Side-chain choices for a minibinder against a Solanum Agenet domain

How does a small helical protein settle onto a surface where aromatic rings lie among acidic loops? Rings offer nonpolar contact, while carboxylates give up their water reluctantly and need polar partners in exchange. That is the problem posed by our target, an Agenet domain-containing protein from Solanum.

The target sequence, which may be one domain of the protein: MGQKYQLPFKEGQTAEARCLEEGYRGAWFRCKVQEISRRGGHWSALLQYFDYPDEKWAWTELYQMGQLMLRPEYPPVYLKNKVSDVSSNSDATLVFDGTWREGDLVDWLCDDCYWSGQVTKLLDNGKAKIELLPPPLGEGKTYDAFVKDLRPSLDWSPERGWFMPASQVGESSRQYPNLLKLVSQGHAIVKGKRGRPARTGSS

The starting minibinder, 72 residues long: MTEAERQLRTILRELKESVREAYEDGRPLTSFKKMGFKRQLKSVMDDHGEPFNMTDEDMQALVDRLRREVAQ

Backbone model:
């Protein structure tokens, strides 16, 4: 007897899916949830990947290696000085101050998907050096990225909605770009805040 | 055999199998698979301090060669 479906995803929904396939570990792909079904005792989603139309629609097990492989569509991003240009959307809204710093957790748009990583150095000409999450969570390695292709890296869970991931860099928790307002569809609203300030020693 | 050679050989074997599957389906290897394998090859070269200069055209030529091999 499997667990009841406890996730908020619905058929027809736009979402992002994480991939564990080597070469793409830690990347988020825009997709449409075509079907949700229990398969072999596990909840799975049939995903159509918008940016890879030559791929067949594929069943993806929703929990893999203790991680949720699916999340809602990334919230719209507005610059801090442009907040008065209110979106007509009723969905979550992310406000960002438009600047990056060393240590910031980012998603990098490259090759039609978003790679999670960290800014390690600011460069000239609107660029930054990005280090991708290390294996097995990501592909590792360092790249030069245009800052216009970066977005704040966010985490999501059904219980918390969108939230800021915990910082691992520096002597103290670095504050990511401010998250002034975030409204999750159909779930508890999680207001922007810094990552968790304290952890127990379990690691 | 060096560790780099072992890793490259493994990736190339997996690539050839993906090409075989696409060939048997009567379809070209998808852009997702091509880019994924290219990134895997690059990762091995980066780990060993070697330059990686394969273009998308070079990757397609490799895929085409493998497709001819699996078709025989």
């Amino acid at each position: 007897m499997g667990q009841k479906y406890q996730l908020p995803f619905k058929e027809g929904q736009t979402a992002e899916a994480r991939c564990l396939e080597e070469g793409y570990r830690g990347a988020w792909f825009r997709c449409k949830v075509q079907e949700i079904s229990r398969r072999g005792g596990h909840w799975s989603a049939l995903l159509q990947y918008f940016d890879y139309p030559d791929e067949k629609w594929a069943w993806t097990e929703l929990y893999q290696m203790g991680q949720l492989m699916l999340r809602p569509e990334y919230p719209p991003v507005y610059l801090k000085n442009k907040v008065s240009d209110v979106s007509s959307n009723s969905d979550a809204t992310l406000v960002f101050d438009g600047t990056w710093r060393e240590g910031d957790l980012v998603d990098w748009l490259c090759d039609d998907c978003y790679w999670s990583g960290q800014v390690t150095k600011l460069l000239d000409n609107g660029k930054a050096k990005i280090e991708l999450l290390p294996p097995p969570l990501g592909e590792g390695k360092t790249y030069d990225a245009f800052v216009k292709d970066l977005r704040p890296s966010l985490d999501w869970s059904p219980e918390r909605g969108w939230f800021m991931p915990a910082s691992q860099v520096g002597e103290s928790s670095r504050q990511y770009p401010n998250l002034l307002k975030l409204v999750s569809q159909g779930h508890a609203i999680v207001k922007g805040k810094r990552g968790r300030p304290a952890r127990t020693g379990s690691s | 055999m060096t560790e780099a050679e072992r890793q490259l050989r493994t990736i190339l074997r997996e690539l050839k199998e993906s090409v075989r599957e696409a060939y048997e389906d009567g379809r070209p290897l998808t852009s997702f698979k091509k880019m994924g394998f290219k990134r895997q090859l690059k990762s091995v070269m980066d780990d060993h301090g070697e330059p990686f200069n394969m273009t998308d055209e070079d990757m397609q030529a490799l895929v085409d060669r493998l497709r001819r091999e699996v078709a025989q």

All structures and outcomes here come from calculations on modelled complexes, and nothing is measured. Each round makes one or more swaps in the working design, the best variant so far, and is compared with it.

1. Binder T30, in the loop before helix 2, rests against target D54 and E55 and hydrogen-bonds to E55. What does T30->I do? Prediction: The variant ranks far lower, and no reliable placement on the target emerges. Isoleucine keeps threonine's branched shape but lacks its hydroxyl, so losing the bond to E55 is a likely cause.

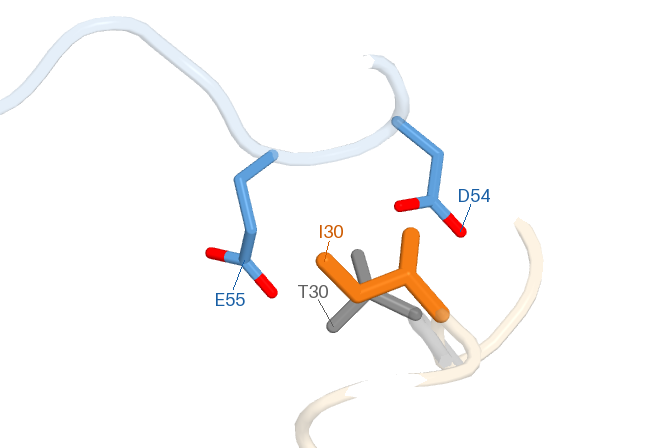
T30->I overlaid on the earlier pose near target D54 and E55, with the old side chain gray, the new one orange and target residues blue. Each close-up shows one of several predicted models, with close polar atoms joined by dashes; a bond that most other predictions lack is treated as absent in the text.

2. What about a polar side chain beside the same target acids, T30->N? Prediction: This too is strongly disfavored by the calculation, and the pose is uncertain. Asparagine can donate hydrogen bonds, which suggests that threonine's particular reach and shape matter along with its polarity.

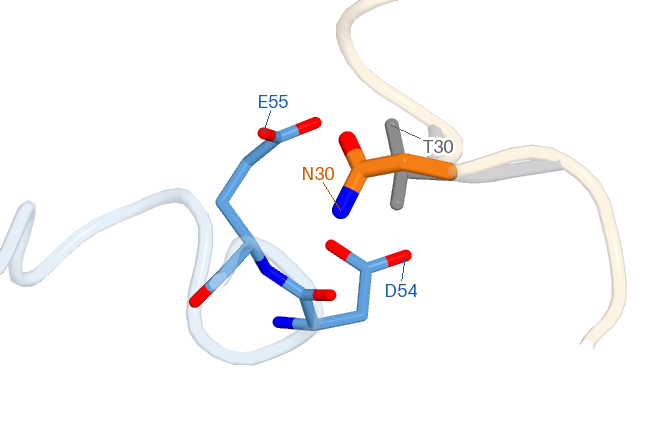
T30->N overlaid on the earlier pose, beside target D54 and E55.

3. In binder helix 2, S31 hydrogen-bonds to target D54 through both backbone and side chain, and K33 forms a salt bridge with target E21. How does S31->T with K33->N fare? Prediction: The pair is expected to reduce affinity greatly. The model gives no trustworthy pose. An added methyl may crowd D54, and asparagine has no charge to offer E21, but the effects cannot be separated.

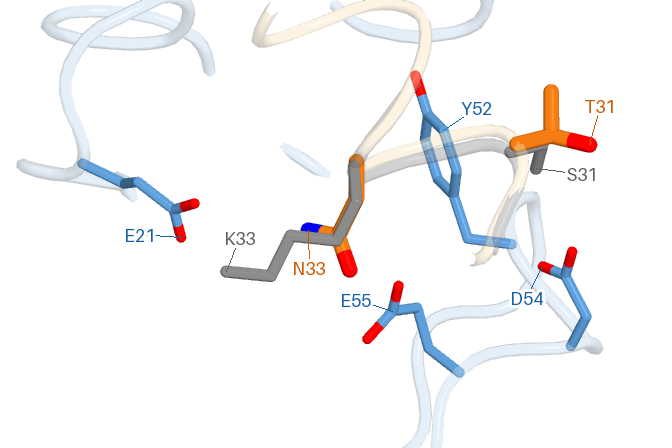
S31->T and K33->N overlaid on the earlier pose, with target E21, Y52, D54 and E55.

4. Binder loop residue R27 only grazes target K56. What if R27->Q accompanies S31->L, at the serine bonded to target D54? Prediction: The design is predicted to bind worse, and its placement is unresolved. Leucine cannot supply the serine's hydroxyl, a plausible cost, though the other swap may contribute.

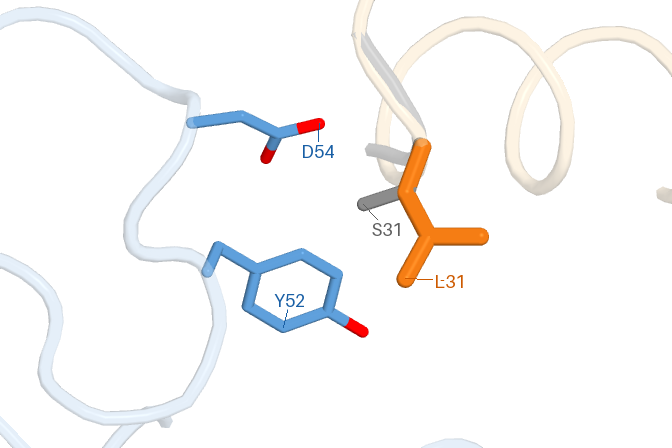
S31->L overlaid on the earlier pose, near target Y52 and D54.

5. Binder T10, in helix 1, has no consistent partner. Binder F32 sits among target E21, Y24, F29, Y52 and E55, its backbone bonded to Y24. What follows from T10->R with F32->W? Prediction: This variant ranks far higher and becomes the working design. R10 forms a salt bridge with target E22. W32 keeps the backbone bond, adds a side-chain hydrogen bond to Y24 and reaches target Y49. Charge pairing and altered packing could each help, so neither swap takes sole credit.

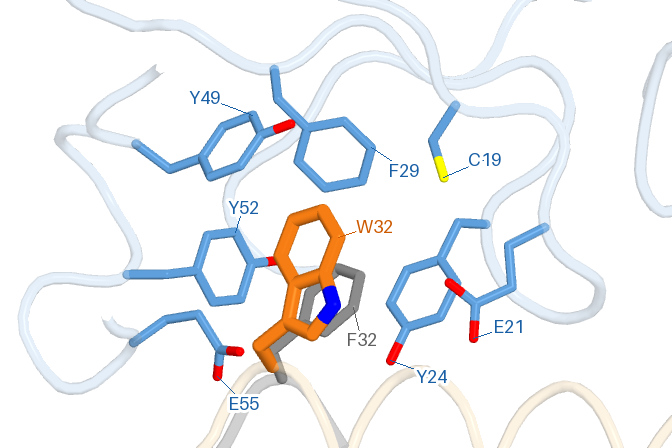
F32->W among target Y24, F29, Y49, Y52 and E55.

6. Binder R10 now pairs with target E22. How does another positive residue, R10->K, compare? Prediction: Lysine is disfavored by the calculation, so R10 stays. K10 makes no lasting contact with the target. Arginine's longer reach and broad guanidinium group probably sustain a bridge that charge alone does not.

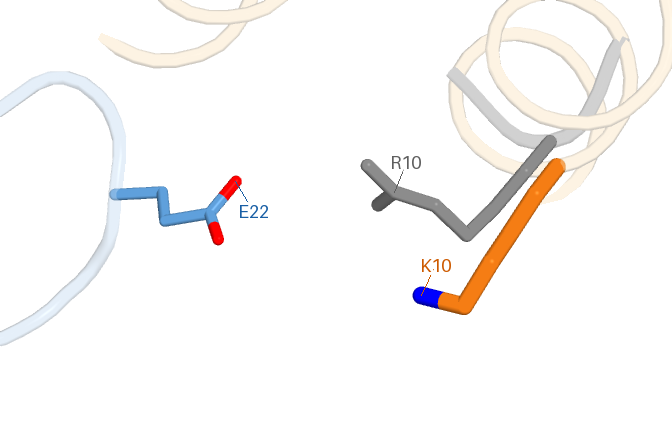
R10->K beside target E22.

7. In the working design, binder K33 lightly brushes target Y24 and E55, and binder K38 brushes target D111. What happens with K33->V and K38->Y? Prediction: Much worse binding is predicted. Neither new residue holds a steady contact. Binder G36 gains a backbone bond to target Y24, but W32 loses its side-chain bond there, and binder M35 leaves target F29 and Y52. Removing positive charge near an acidic surface, or putting valine in a helix, may unsettle the neighbors.

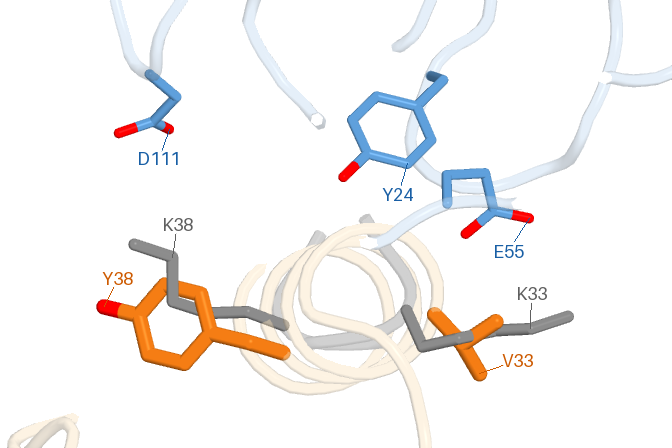
K33->V and K38->Y, with target Y24, E55 and D111.

8. Binder S31 bonds to target D54, while W32 occupies the target's aromatic pocket. Where does S31->H with W32->I rank? Prediction: It ranks far lower. H31 meets target Y52 but keeps only the backbone bond to D54. I32 stays in the pocket without hydrogen bonds to target Y24, and binder M35 loses packing against target Y24, F29 and Y52. Binder K33 gains a bridge to target E21, while binder E14 comes close to the like charge of target E22. Either swap could be disturbing how the helix sits.

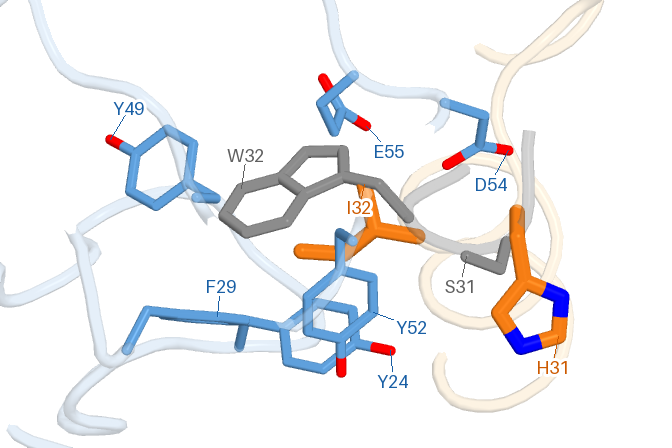
S31->H and W32->I, with target Y24, F29, Y49, Y52, D54 and E55.

9. Farther along helix 2, binder S43 has only a glancing contact with target K141. What is the effect of S43->A? Prediction: The ranking is essentially unchanged, and the working design keeps serine. Alanine grazes K141 in the same way, so this hydroxyl seems to contribute little.

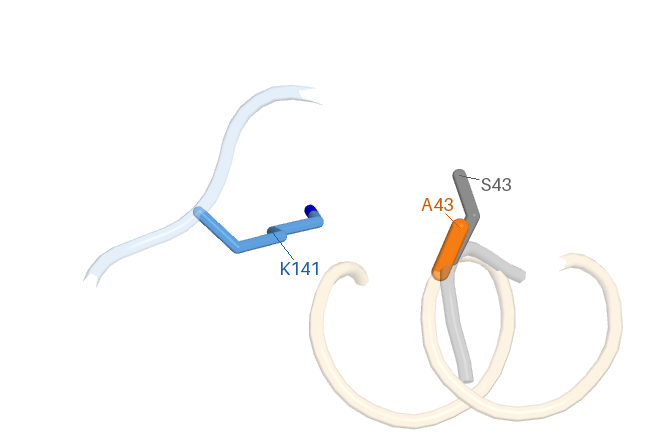
S43->A near target K141.

10. Binder W32 touches target Y24, F29, Y49 and Y52, along with the acid E55. What does the calculation make of W32->R? Prediction: The swap is expected to reduce affinity. Arginine keeps those neighbors and forms a salt bridge with E55, but loses the side-chain bond to Y24. Binder M35 and K42 also part from target Y52 and Y143, respectively. Although aromatic rings can stabilize a cation, stripping water from this one may cost more than the pocket repays.

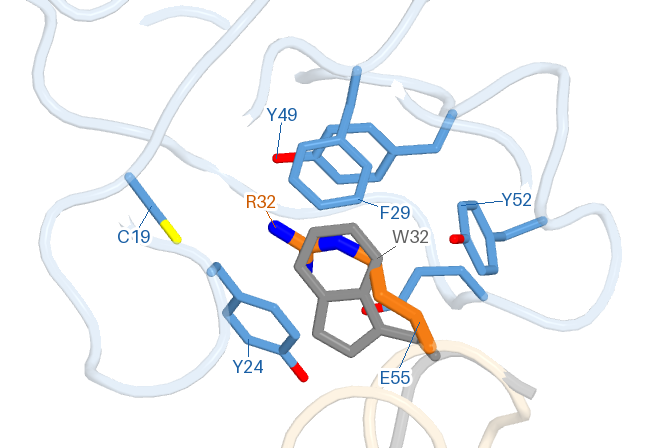
W32->R among target Y24, F29, Y49, Y52 and E55.

11. Binder M35, in helix 2, lies against target Y24, F29, Y52, D111 and W115. How does M35->R fare? Prediction: It ranks about level, and methionine is retained. The pose shifts, with R35 touching Y52, bonding to the backbone of D111 and pairing with target D112. Binder G36 and R39 gain hydrogen bonds, while the R10 bridge and W32's side-chain bond disappear. Gains and losses appear to cancel.

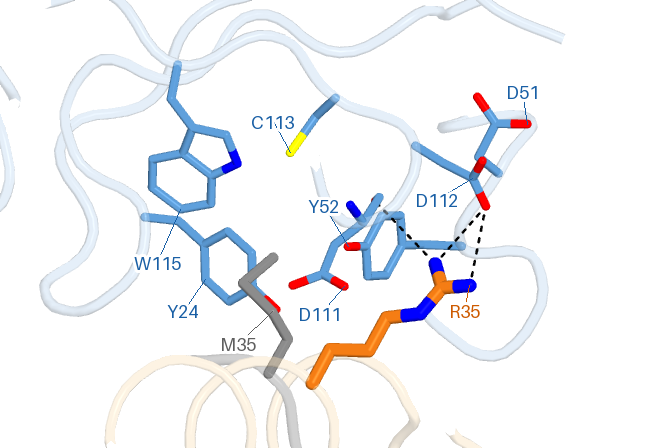
M35->R with target Y24, Y52, D111, D112 and W115.

12. Next along the helix, binder G36 just skims target G23 and Y24. What comes of G36->N? Prediction: The calculation strongly disfavors it. N36 bonds to the backbone of target E22 and touches Y24, and binder K33 pairs with target E21. However, W32 loses its hydrogen bonding to Y24 and its contact with target Y49. Glycine probably permits a close approach that the added side chain obstructs.

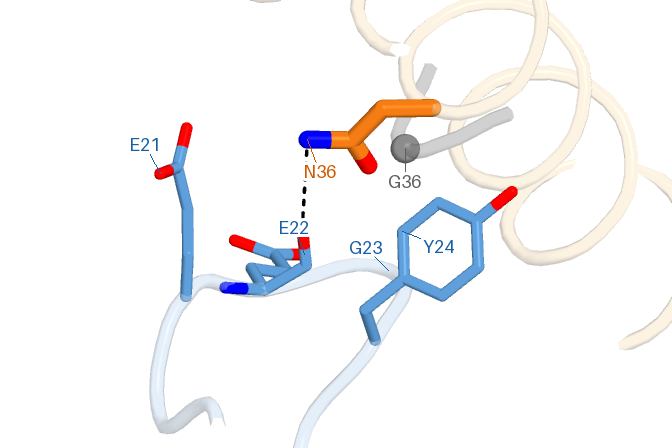
G36->N beside target E21, E22, G23 and Y24.

13. Binder T30 still lies against target D54 and E55, bonded to the latter. What about a positive charge there, T30->K? Prediction: A large drop in affinity is expected, and the complex cannot be modelled with confidence. As with isoleucine and asparagine, the likely loss is a short, precisely placed hydroxyl, which a complementary charge does not seem to replace.

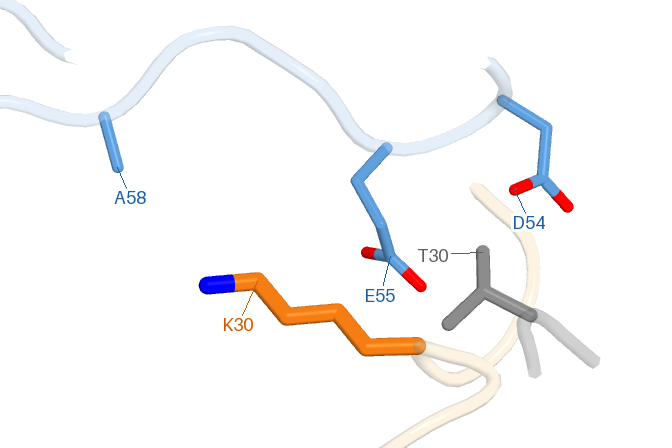
T30->K with target D54, E55 and A58.

14. Binder D47, in helix 2, makes a salt bridge with target K141. What does a longer acid, D47->E, change? Prediction: Expected affinity stays about the same, and aspartate remains. E47 only brushes K141, suggesting that this bridge adds little, as is common for ion pairs exposed to water.

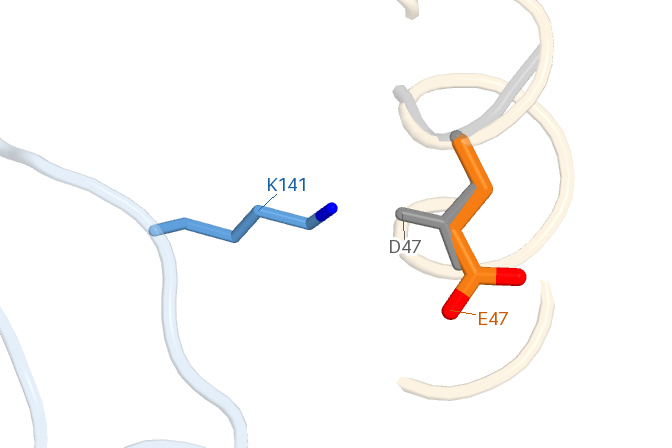
D47->E near target K141.

15. Binder M35 spans target Y24, F29, Y52, D111 and W115. How does a ring compare, M35->F? Prediction: The calculation has no clear preference, so M35 stays. Phenylalanine touches the same residues, and apparently covers this surface about as well as methionine does.

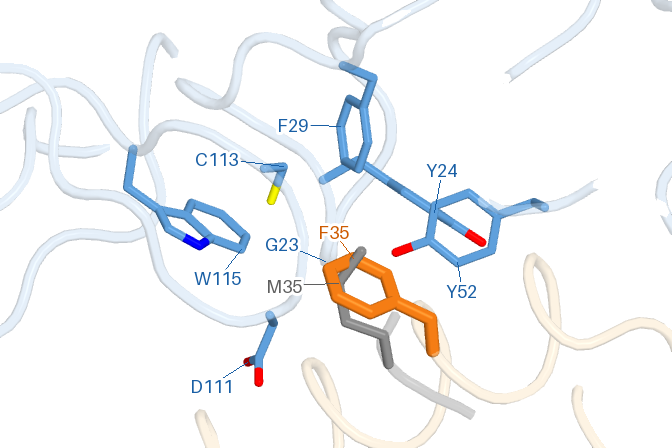
M35->F among target Y24, F29, Y52, D111 and W115.

16. Binder W32 hydrogen-bonds to target Y24 and contacts target F29, Y49, Y52 and E55. What happens with W32->L? Prediction: The variant is predicted to bind better and becomes the working design. Leucine gives up Y49 and the side-chain bond, but keeps the backbone bond to Y24 and the other pocket contacts. Binder S31 now touches Y52, while binder M35 leaves it and binder K42 leaves target Y143. The contacts alone do not explain the gain; perhaps a compact, uncharged side chain seats with less strain.

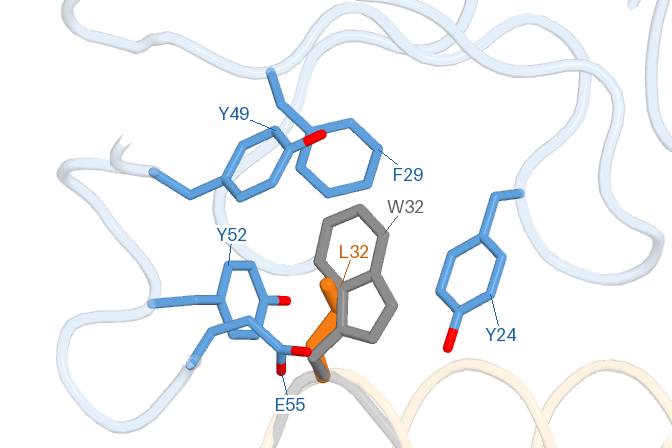
W32->L among target Y24, F29, Y49, Y52 and E55.

The best design overall carries T10->R and F32->L and ranks far higher than the start, with a confidently predicted interface: MTEAERQLRRILRELKESVREAYEDGRPLTSLKKMGFKRQLKSVMDDHGEPFNMTDEDMQALVDRLRREVAQ

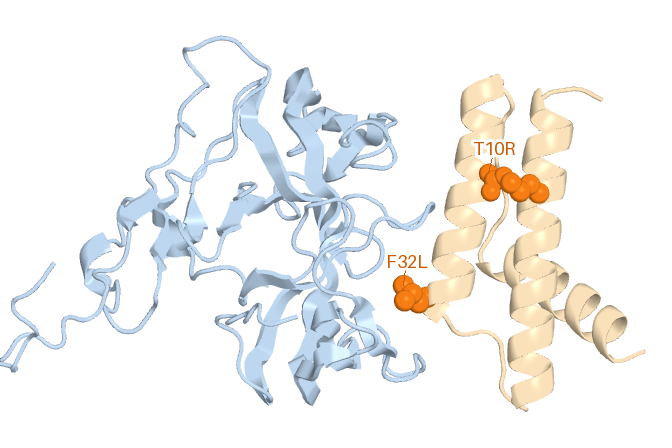
The final complex, with the target pale blue, the binder pale orange and the side chains from T10->R and F32->L as orange spheres.

So what does this target want from a binder? The predictions favor small hydroxyl side chains, T30 and S31, against target D54 and E55. The case is firmest for T30, since S31 changes only alongside other swaps. In the aromatic pocket, they favor an uncharged residue at binder position 32 with its backbone bonded to target Y24: leucine ranks above tryptophan, and arginine below it. They also favor glycine at binder position 36, and arginine over lysine at position 10 to reach target E22.

Binder position 35 accepts methionine, phenylalanine or, with a shifted pose, arginine, and positions 43 and 47 tolerate conservative swaps. Binder D25, R39 and Q40 contact target K56, D111 and E22, respectively, though their importance is untested. The calculations argue against replacing T30, crowding position 36, placing arginine in the pocket, or trading binder K33 and K38 together for valine and tyrosine. A new salt bridge or hydrogen bond has to be weighed against whatever it displaces nearby.